# A Minibinder at the Helical Surface of VapC

Ribonuclease VapC is the RNA-cleaving toxin of VapBC toxin–antitoxin systems. The site studied here was a mostly helical surface with nonpolar patches bordered by charged residues.

Target sequence: MNYILDTNIITAHMENNEKVRMKLGEIAFYEEEVFISAIRCYEIKRGLLVKNATRKLDIFEGFCREIRILFLDNQEIFDKASDIWADLEQKGRHVNDADTLIAATALTQDLLVVSDDSDFLRIQDITVENWLNLEP

Starting minibinder, 73 residues: SELKEESRYYIKEADKVIEIVKKTKYPTLILDGLEYVRIKLLNVKNEKEFEEAARKFEKVVEKLIEKLEEELQ

Here is the predicted structure of the unmutated complex.
């Protein structure tokens, strides 16, 4: 199983969260892959730049050199995102474009979404884990 | 036991590498991998588990060397 990490998981890793570090170590041991969306890279970096958080920016850039970044580079992702957005809109729910595109990336590439955001659970067929609420 | 002695050797090597990585500001995912391998070595139950953990340790060290070479470029 391969994984795509959401913002709060990455932030927790940068803060040395033991649960997240253990999961990433286990994933590396079993030779599974971990990804981040280029959208999340952009969002994290812009927030760090606004705060002038130079040390955290250095840490984040180091992390991005260790992990594979996924870009929105094929039509299948956008077709899937359009289906997701339309389905949720017809049900009277709103999910922002970034979450919709990340979910589409995960579904088209058979990735498990790692996030503490329960909004992902509204999306059909998505698999989600929350590493911040793991029991010991 | 003999298995515990073999595991102890690799645990000592893992601890040395972990300390080096912490001092060099290099890569946090490799550190996570090293610490997980150390846990597996502490809990080996048989020769197969030991051999798998030892091989994974050597592989993580190879990745560390590759990353250090990239940093020097």
């Amino acid at each position: 199983m391969n994984y795509i990490l959401d913002t709060n998981i990455i932030t927790a890793h940068m803060e040395n969260n033991e649960k997240v570090r253990m999961k990433l170590g286990e994933i590396a041991f079993y030779e599974e892959e971990v990804f981040i969306s280029a959208i999340r890279c952009y969002e994290i970096k812009r927030g760090l730049l606004v705060k002038n958080a130079t040390r955290k920016l250095d840490i984040f850039e180091g992390f991005c050199r260790e992990i594979r970044i996924l870009f929105l580079d094929n039509q299948e992702i956008f077709d899937k995102a359009s289906d997701i957005w339309a389905d949720l809109e017809q049900k009277g729910r709103h999910v922002n474009d970034a979450d919709t595109l990340i979910a589409a990336t995960a579904l088209t590439q058979d990735l498990l979404v790692v996030s503490d955001d329960s909004d992902f659970l509204r999306i059909q067929d998505i698999t989600v884990e929350n590493w911040l609420n793991l029991e010991p | 036991s003999e298995l515990k002695e073999e595991s102890r050797y690799y645990i000592k090597e893992a601890d040395k590498v972990i300390e080096i990585v912490k001092k060099t500001k290099y890569p946090t995912l490799i550190l996570d991998g090293l610490e997980y391998v150390r846990i597996k070595l502490l809990n080996v139950k048989n020769e197969k588990e030991f051999e798998e953990a030892a091989r994974k340790f050597e592989k993580v060290v190879e990745k560390l060397i590759e990353k250090l070479e990239e940093e020097l470029q």

Binder helix 2 ran from target Phe63 and Glu66, past His13, Arg21 and Leu24, to Phe29, while helix 3 met target Phe29 and Glu31. All structures and binding effects described here were computed, and none was measured. Each mutant was made from, and compared with, the best design so far, called the template.

## Polar contacts on the two helices

Lys56→Gln, in binder helix 3, was expected to give a far stronger binder and became the template. Lysine had formed a salt bridge with target Glu31 and a hydrogen bond to the Phe29 backbone. Glutamine rested against both residues and hydrogen-bonded to Glu31, suggesting that a shorter, neutral side chain fitted this spot better.

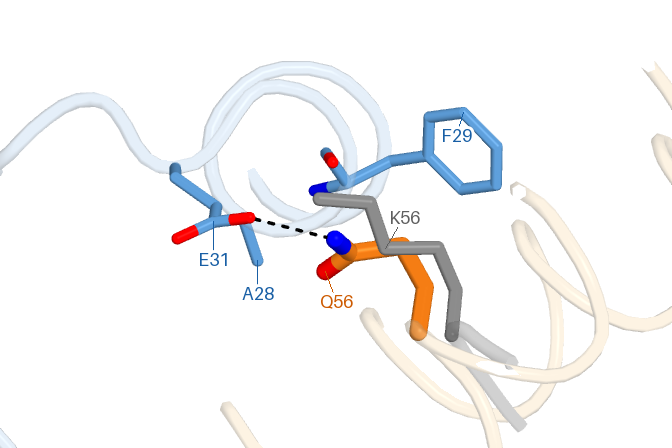
Lys56→Gln beside target Ala28, Phe29 and Glu31, with the old side chain gray, the new one orange and target residues blue. Dashes in these pictures mark polar contacts in a single prediction; the text counts only contacts that most of the models share.

With Asp32→Asn in helix 2, a far weaker binder was expected. The amide kept the hydrogen bond to target His13 and the packing against Arg21 and Leu24, but lost the Arg21 salt bridge. Since the two side chains are nearly alike in shape, charge probably made the difference.

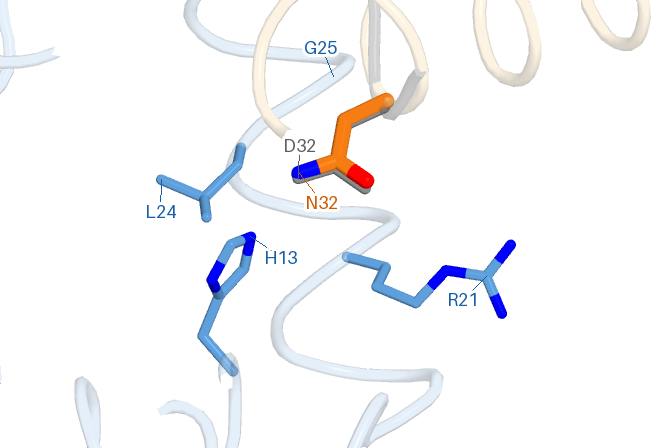
Asp32→Asn beside target His13, Arg21 and Leu24.

## The start of helix 2

The Thr28→Val mutant was expected to be a weaker binder. Threonine only grazed target His13 and Glu66 in the template, whereas valine lay against His13 and made a backbone hydrogen bond to Glu66; binder Tyr26 also reached target Gly62. These gains did not explain the decline, though the position may prefer a polar hydroxyl to a methyl group.

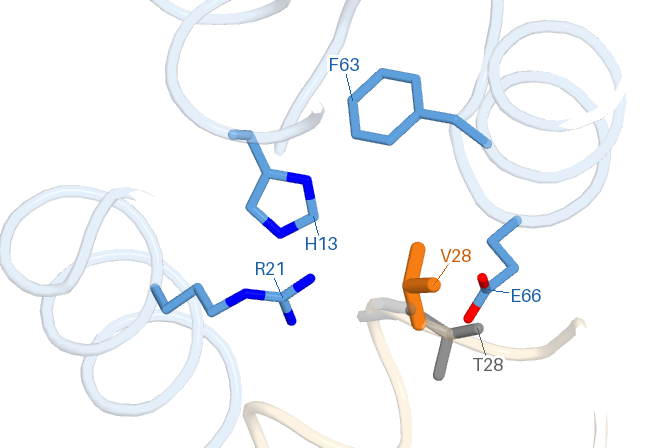
Thr28→Val near target His13 and Glu66.

Next door, Leu29→Tyr was predicted to weaken binding. Tyrosine retained leucine's contacts with target Leu24, Phe63 and Glu66 and extended to Ala28 and Ile67. Placing its hydroxyl in such nonpolar surroundings may have cost more than the added packing returned.

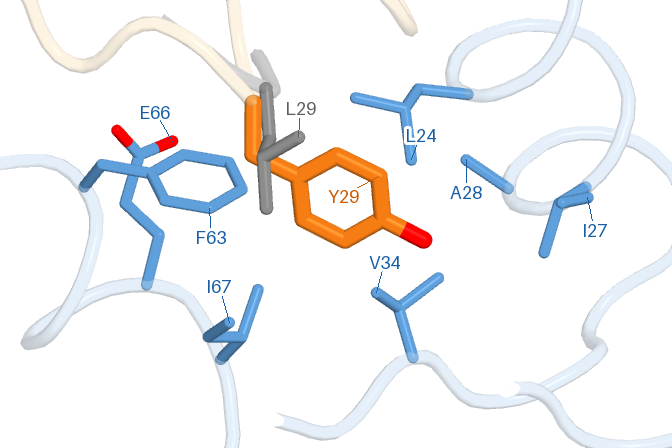
Leu29→Tyr among target Leu24, Ala28, Phe63, Glu66 and Ile67.

## Helix 3 and its neighbor

Together, Gln56→Tyr and Lys59→Arg in helix 3 were expected to make a far weaker binder. Arginine preserved the salt bridge to target Glu31. Tyrosine lay against Ala28 and Phe29 but gave up the Glu31 hydrogen bond, and binder Lys40 lost its hydrogen bond to target Tyr30. Neither mutation could be blamed separately.

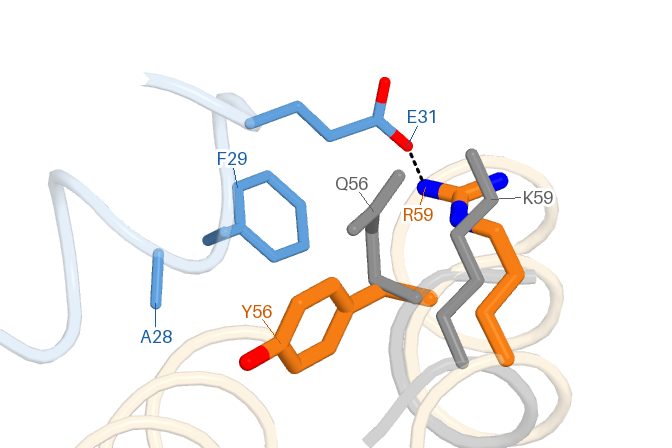
Gln56→Tyr and Lys59→Arg beside target Ala28, Phe29 and Glu31.

Pairing Leu29→Pro in helix 2 with Lys67→Tyr in helix 3 also made predicted binding far weaker. Leucine had occupied the nonpolar patch, and binder Lys67 had hydrogen-bonded to the backbone of target Arg65. The mutant could not be placed reliably on the target. Proline lacks the amide hydrogen that Leu29 probably offered to Glu66, a plausible but unisolated cause.

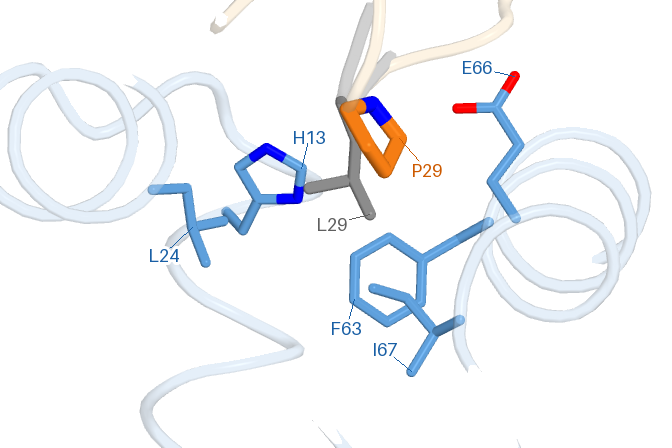
Leu29→Pro with target Leu24, Phe63 and Glu66.

Ala53→Pro, within helix 3, was expected to yield a far weaker binder. Both residues touched target Phe29, but the bond from binder Lys40 to target Tyr30 disappeared. Proline may have distorted the helix or fitted poorly against the ring.

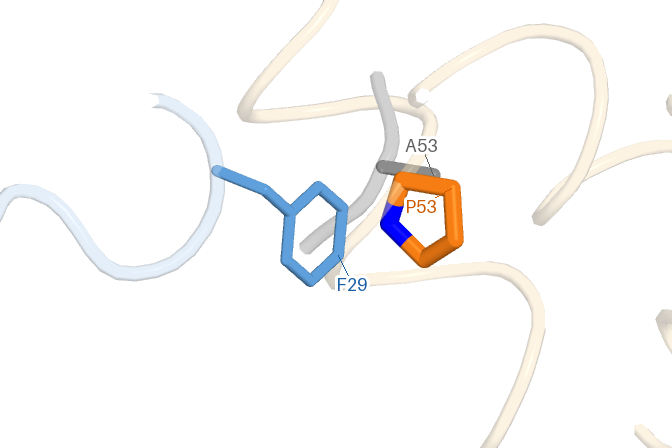
Ala53→Pro beside target Phe29.

## The patches around target Leu24 and Phe29

The helix 2 mutant Gly33→Lys was expected to be a stronger binder and was carried forward. Glycine had hardly reached target Gly25, whereas lysine lay against Ala28. Its long aliphatic stem could supply packing, and replacing a flexible glycine may also have steadied the helix.

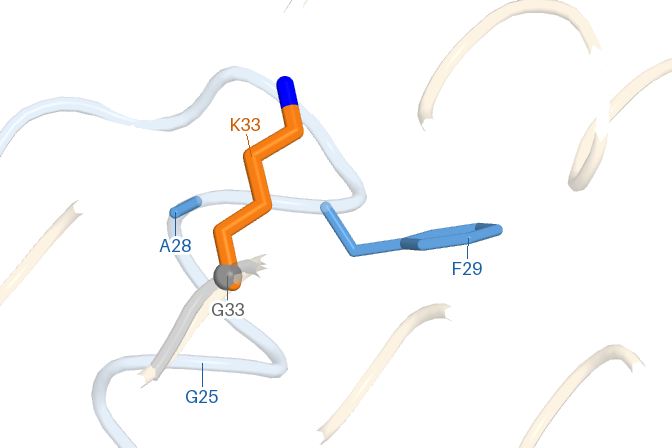
Gly33→Lys near target Gly25, Ala28 and Phe29.

Leu29→Ala and Tyr36→Phe, both in helix 2, gave what was expected to be a far weaker binder. Phenylalanine kept tyrosine's contacts, but alanine no longer reached target Leu24 or Phe63, and binder Ile30 lost its backbone hydrogen bond to Glu66. Lost nonpolar packing seemed the likelier cause, although this pair alone could not establish it.

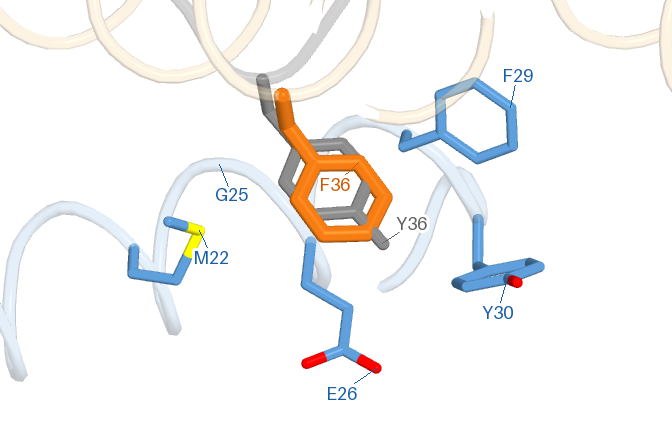
Tyr36→Phe beside target Met22, Gly25, Glu26 and Phe29.

For Ala53→Arg in helix 3, the prediction was a far weaker binder. Arginine still touched target Phe29, but surrounding contacts shifted. Binder Lys33 gained Phe29 as Glu52 lost it, Leu29 traded target Phe63 for Ala28, and Lys40 released target Tyr30. The long side chain apparently did not fit without disturbing its neighbors.

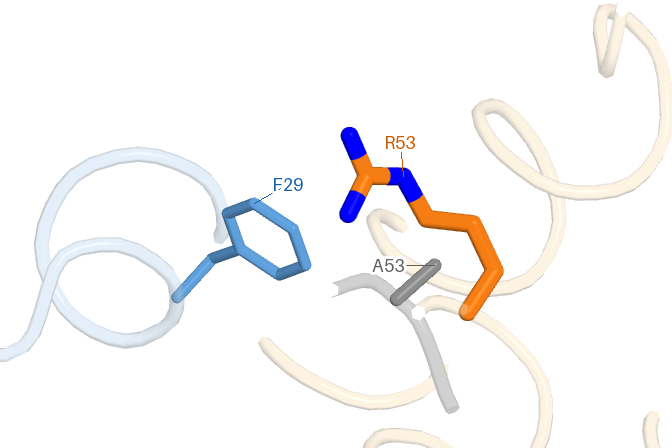
Ala53→Arg beside target Phe29.

Thr28→Ser, at the start of helix 2, left expected binding about the same, and the template was retained. Threonine in this template made backbone and side-chain hydrogen bonds to target Glu66, while serine only brushed Glu66 and His13. A small polar residue seemed sufficient even without steady bonds.

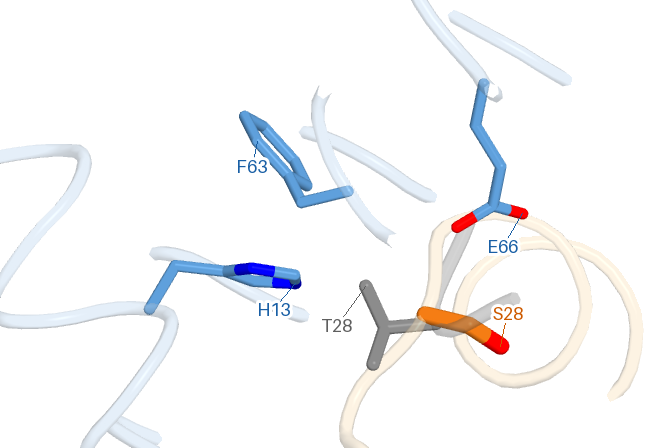
Thr28→Ser near target His13, Phe63 and Glu66.

The Ala53→Trp mutant was expected to be a far weaker binder. Position 53 still met target Phe29, as did Lys33, but binder Lys40 lost both Phe29 and Tyr30, and Glu35 lost its salt bridge to target Arg21. Taken with proline and arginine, tryptophan suggested that this helix 3 position had room for little more than a methyl group.

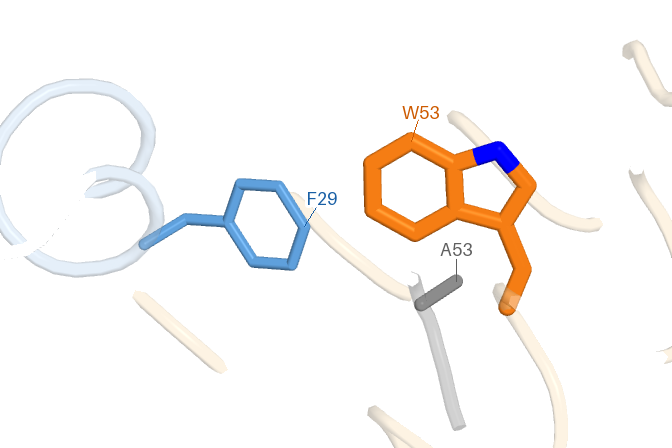
Ala53→Trp beside target Phe29.

Combining Leu29→Phe in helix 2 with Glu52→Gln in helix 3 gave a binder of similar predicted strength, which was not adopted. Phenylalanine kept leucine's partners and added target His13, glutamine stayed against target Phe29, and binder Ile30 lost its backbone bond to Glu66. Unless the mutations offset each other, tyrosine's earlier difficulty at position 29 probably lay in its hydroxyl.

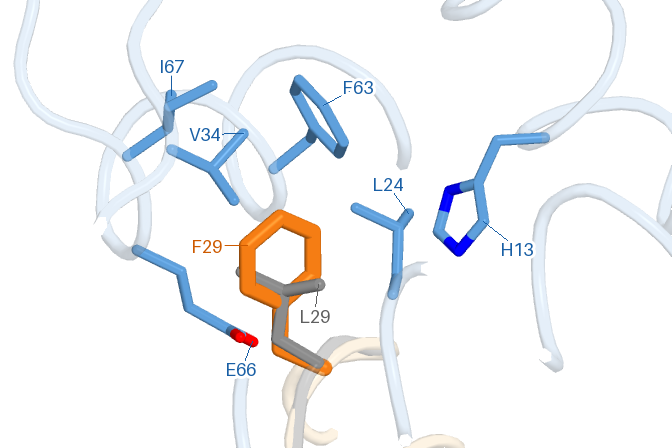
Leu29→Phe among target His13, Leu24, Phe63 and Glu66.

## The loop leading into helix 2

The loop mutations Tyr26→Gly and Pro27→Ala were together expected to give a stronger binder, which became the template. Tyrosine had held no steady target contact, and glycine only skimmed Gly62 and Glu66; position 27 remained at the fringe of Glu66. Contacts therefore explained little. A more pliable loop may have helped helix 2 settle, but neither mutation was tested alone.

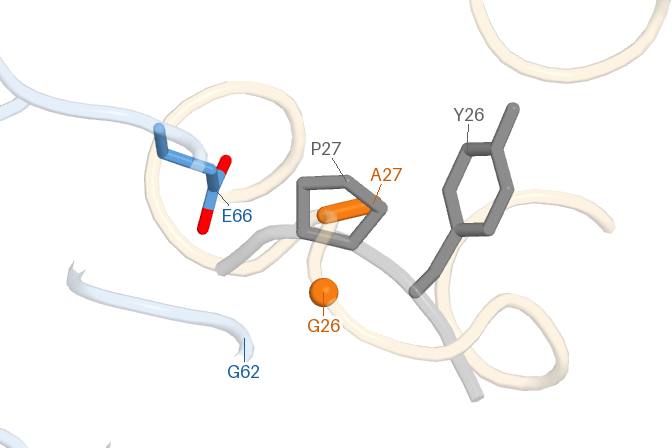
Tyr26→Gly and Pro27→Ala near target Gly62 and Glu66.

Repeated beside the new loop, Thr28→Ser again left predicted binding essentially unchanged and was not kept. This time serine preserved both kinds of hydrogen bond to target Glu66, so threonine's methyl group appeared dispensable.

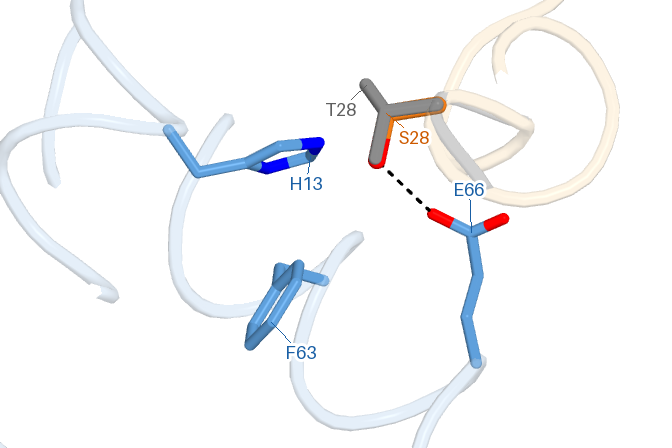
Thr28→Ser with target His13, Phe63 and Glu66.

## Around target Phe29 and Tyr30

The helix 2 mutant Lys40→Tyr was expected to bind about as well as the template, which stayed in place. Tyrosine kept the packing against target Phe29 but not the Tyr30 hydrogen bond. Binder Ile30 also lost its backbone bond to Glu66, and Glu52 approached the like-charged target Glu31. Loss of the Tyr30 bond was thus unlikely to explain the earlier declines by itself.

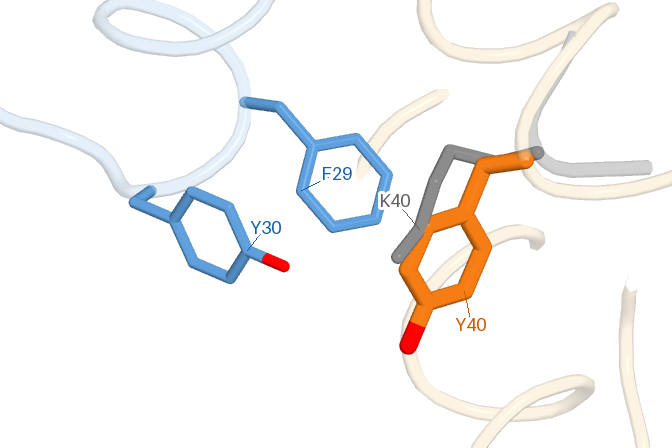
Lys40→Tyr beside target Phe29 and Tyr30.

On its own, Tyr36→Phe in helix 2 made no appreciable difference to expected binding and was set aside. Either ring covered target Met22, Gly25, Glu26 and Phe29, so the hydroxyl seemed unnecessary. This pointed to Leu29→Ala as the harmful member of the earlier pair, although the template had since changed.

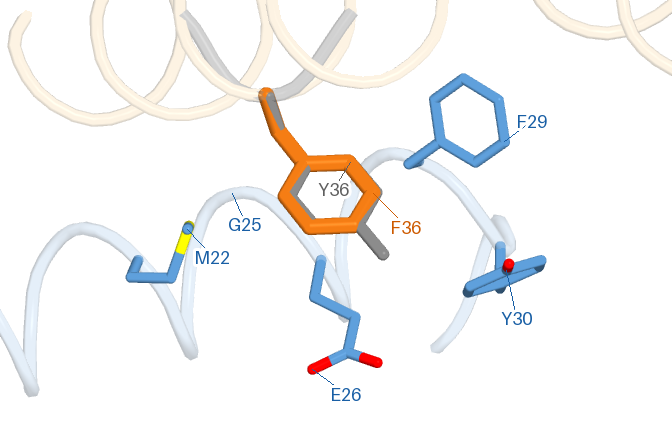
Tyr36→Phe with target Met22, Gly25, Glu26 and Phe29.

Glu52→Ile, in helix 3, was expected to give a comparable binder and was not carried forward. Both side chains leaned on target Phe29, suggesting that this contact did not depend on charge.

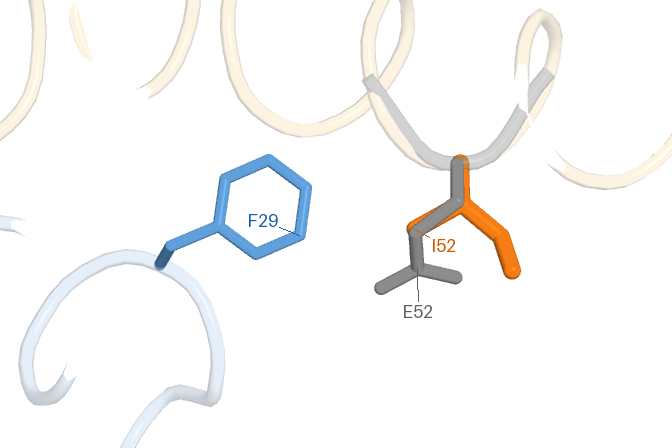
Glu52→Ile beside target Phe29.

## The whole interface

The best design carried Tyr26→Gly, Pro27→Ala, Gly33→Lys and Lys56→Gln. It was expected to be a far stronger binder than the starting design, and its interface was modelled with confidence.

Final sequence: SELKEESRYYIKEADKVIEIVKKTKGATLILDKLEYVRIKLLNVKNEKEFEEAARQFEKVVEKLIEKLEEELQ

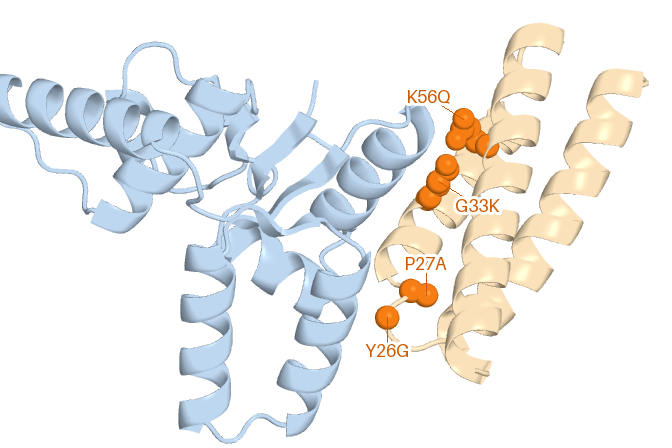
The final complex, with the target pale blue, the binder pale orange and side chains that differ from the start as orange spheres.

Along binder helix 2, the predictions favored a small hydroxyl-bearing residue at 28 near target Glu66, a sizeable nonpolar one at 29 against Leu24 and Phe63, and a carboxylate at 32 beside Arg21. They preferred lysine to glycine at 33, accepted either tyrosine or phenylalanine at 36, and favored the glycine–alanine pair in the preceding loop. Around target Phe29, they favored alanine at binder position 53 and glutamine at 56, within hydrogen-bonding reach of Glu31, while positions 40 and 52 tolerated the replacements tried.

The changes to avoid, by the same predictions, were removing the charge at 32, placing proline or a bulky residue at 53, and putting valine at 28 or tyrosine at 29. Alanine or proline at 29 and tyrosine at 56 were also suspect, though each appeared only alongside another mutation.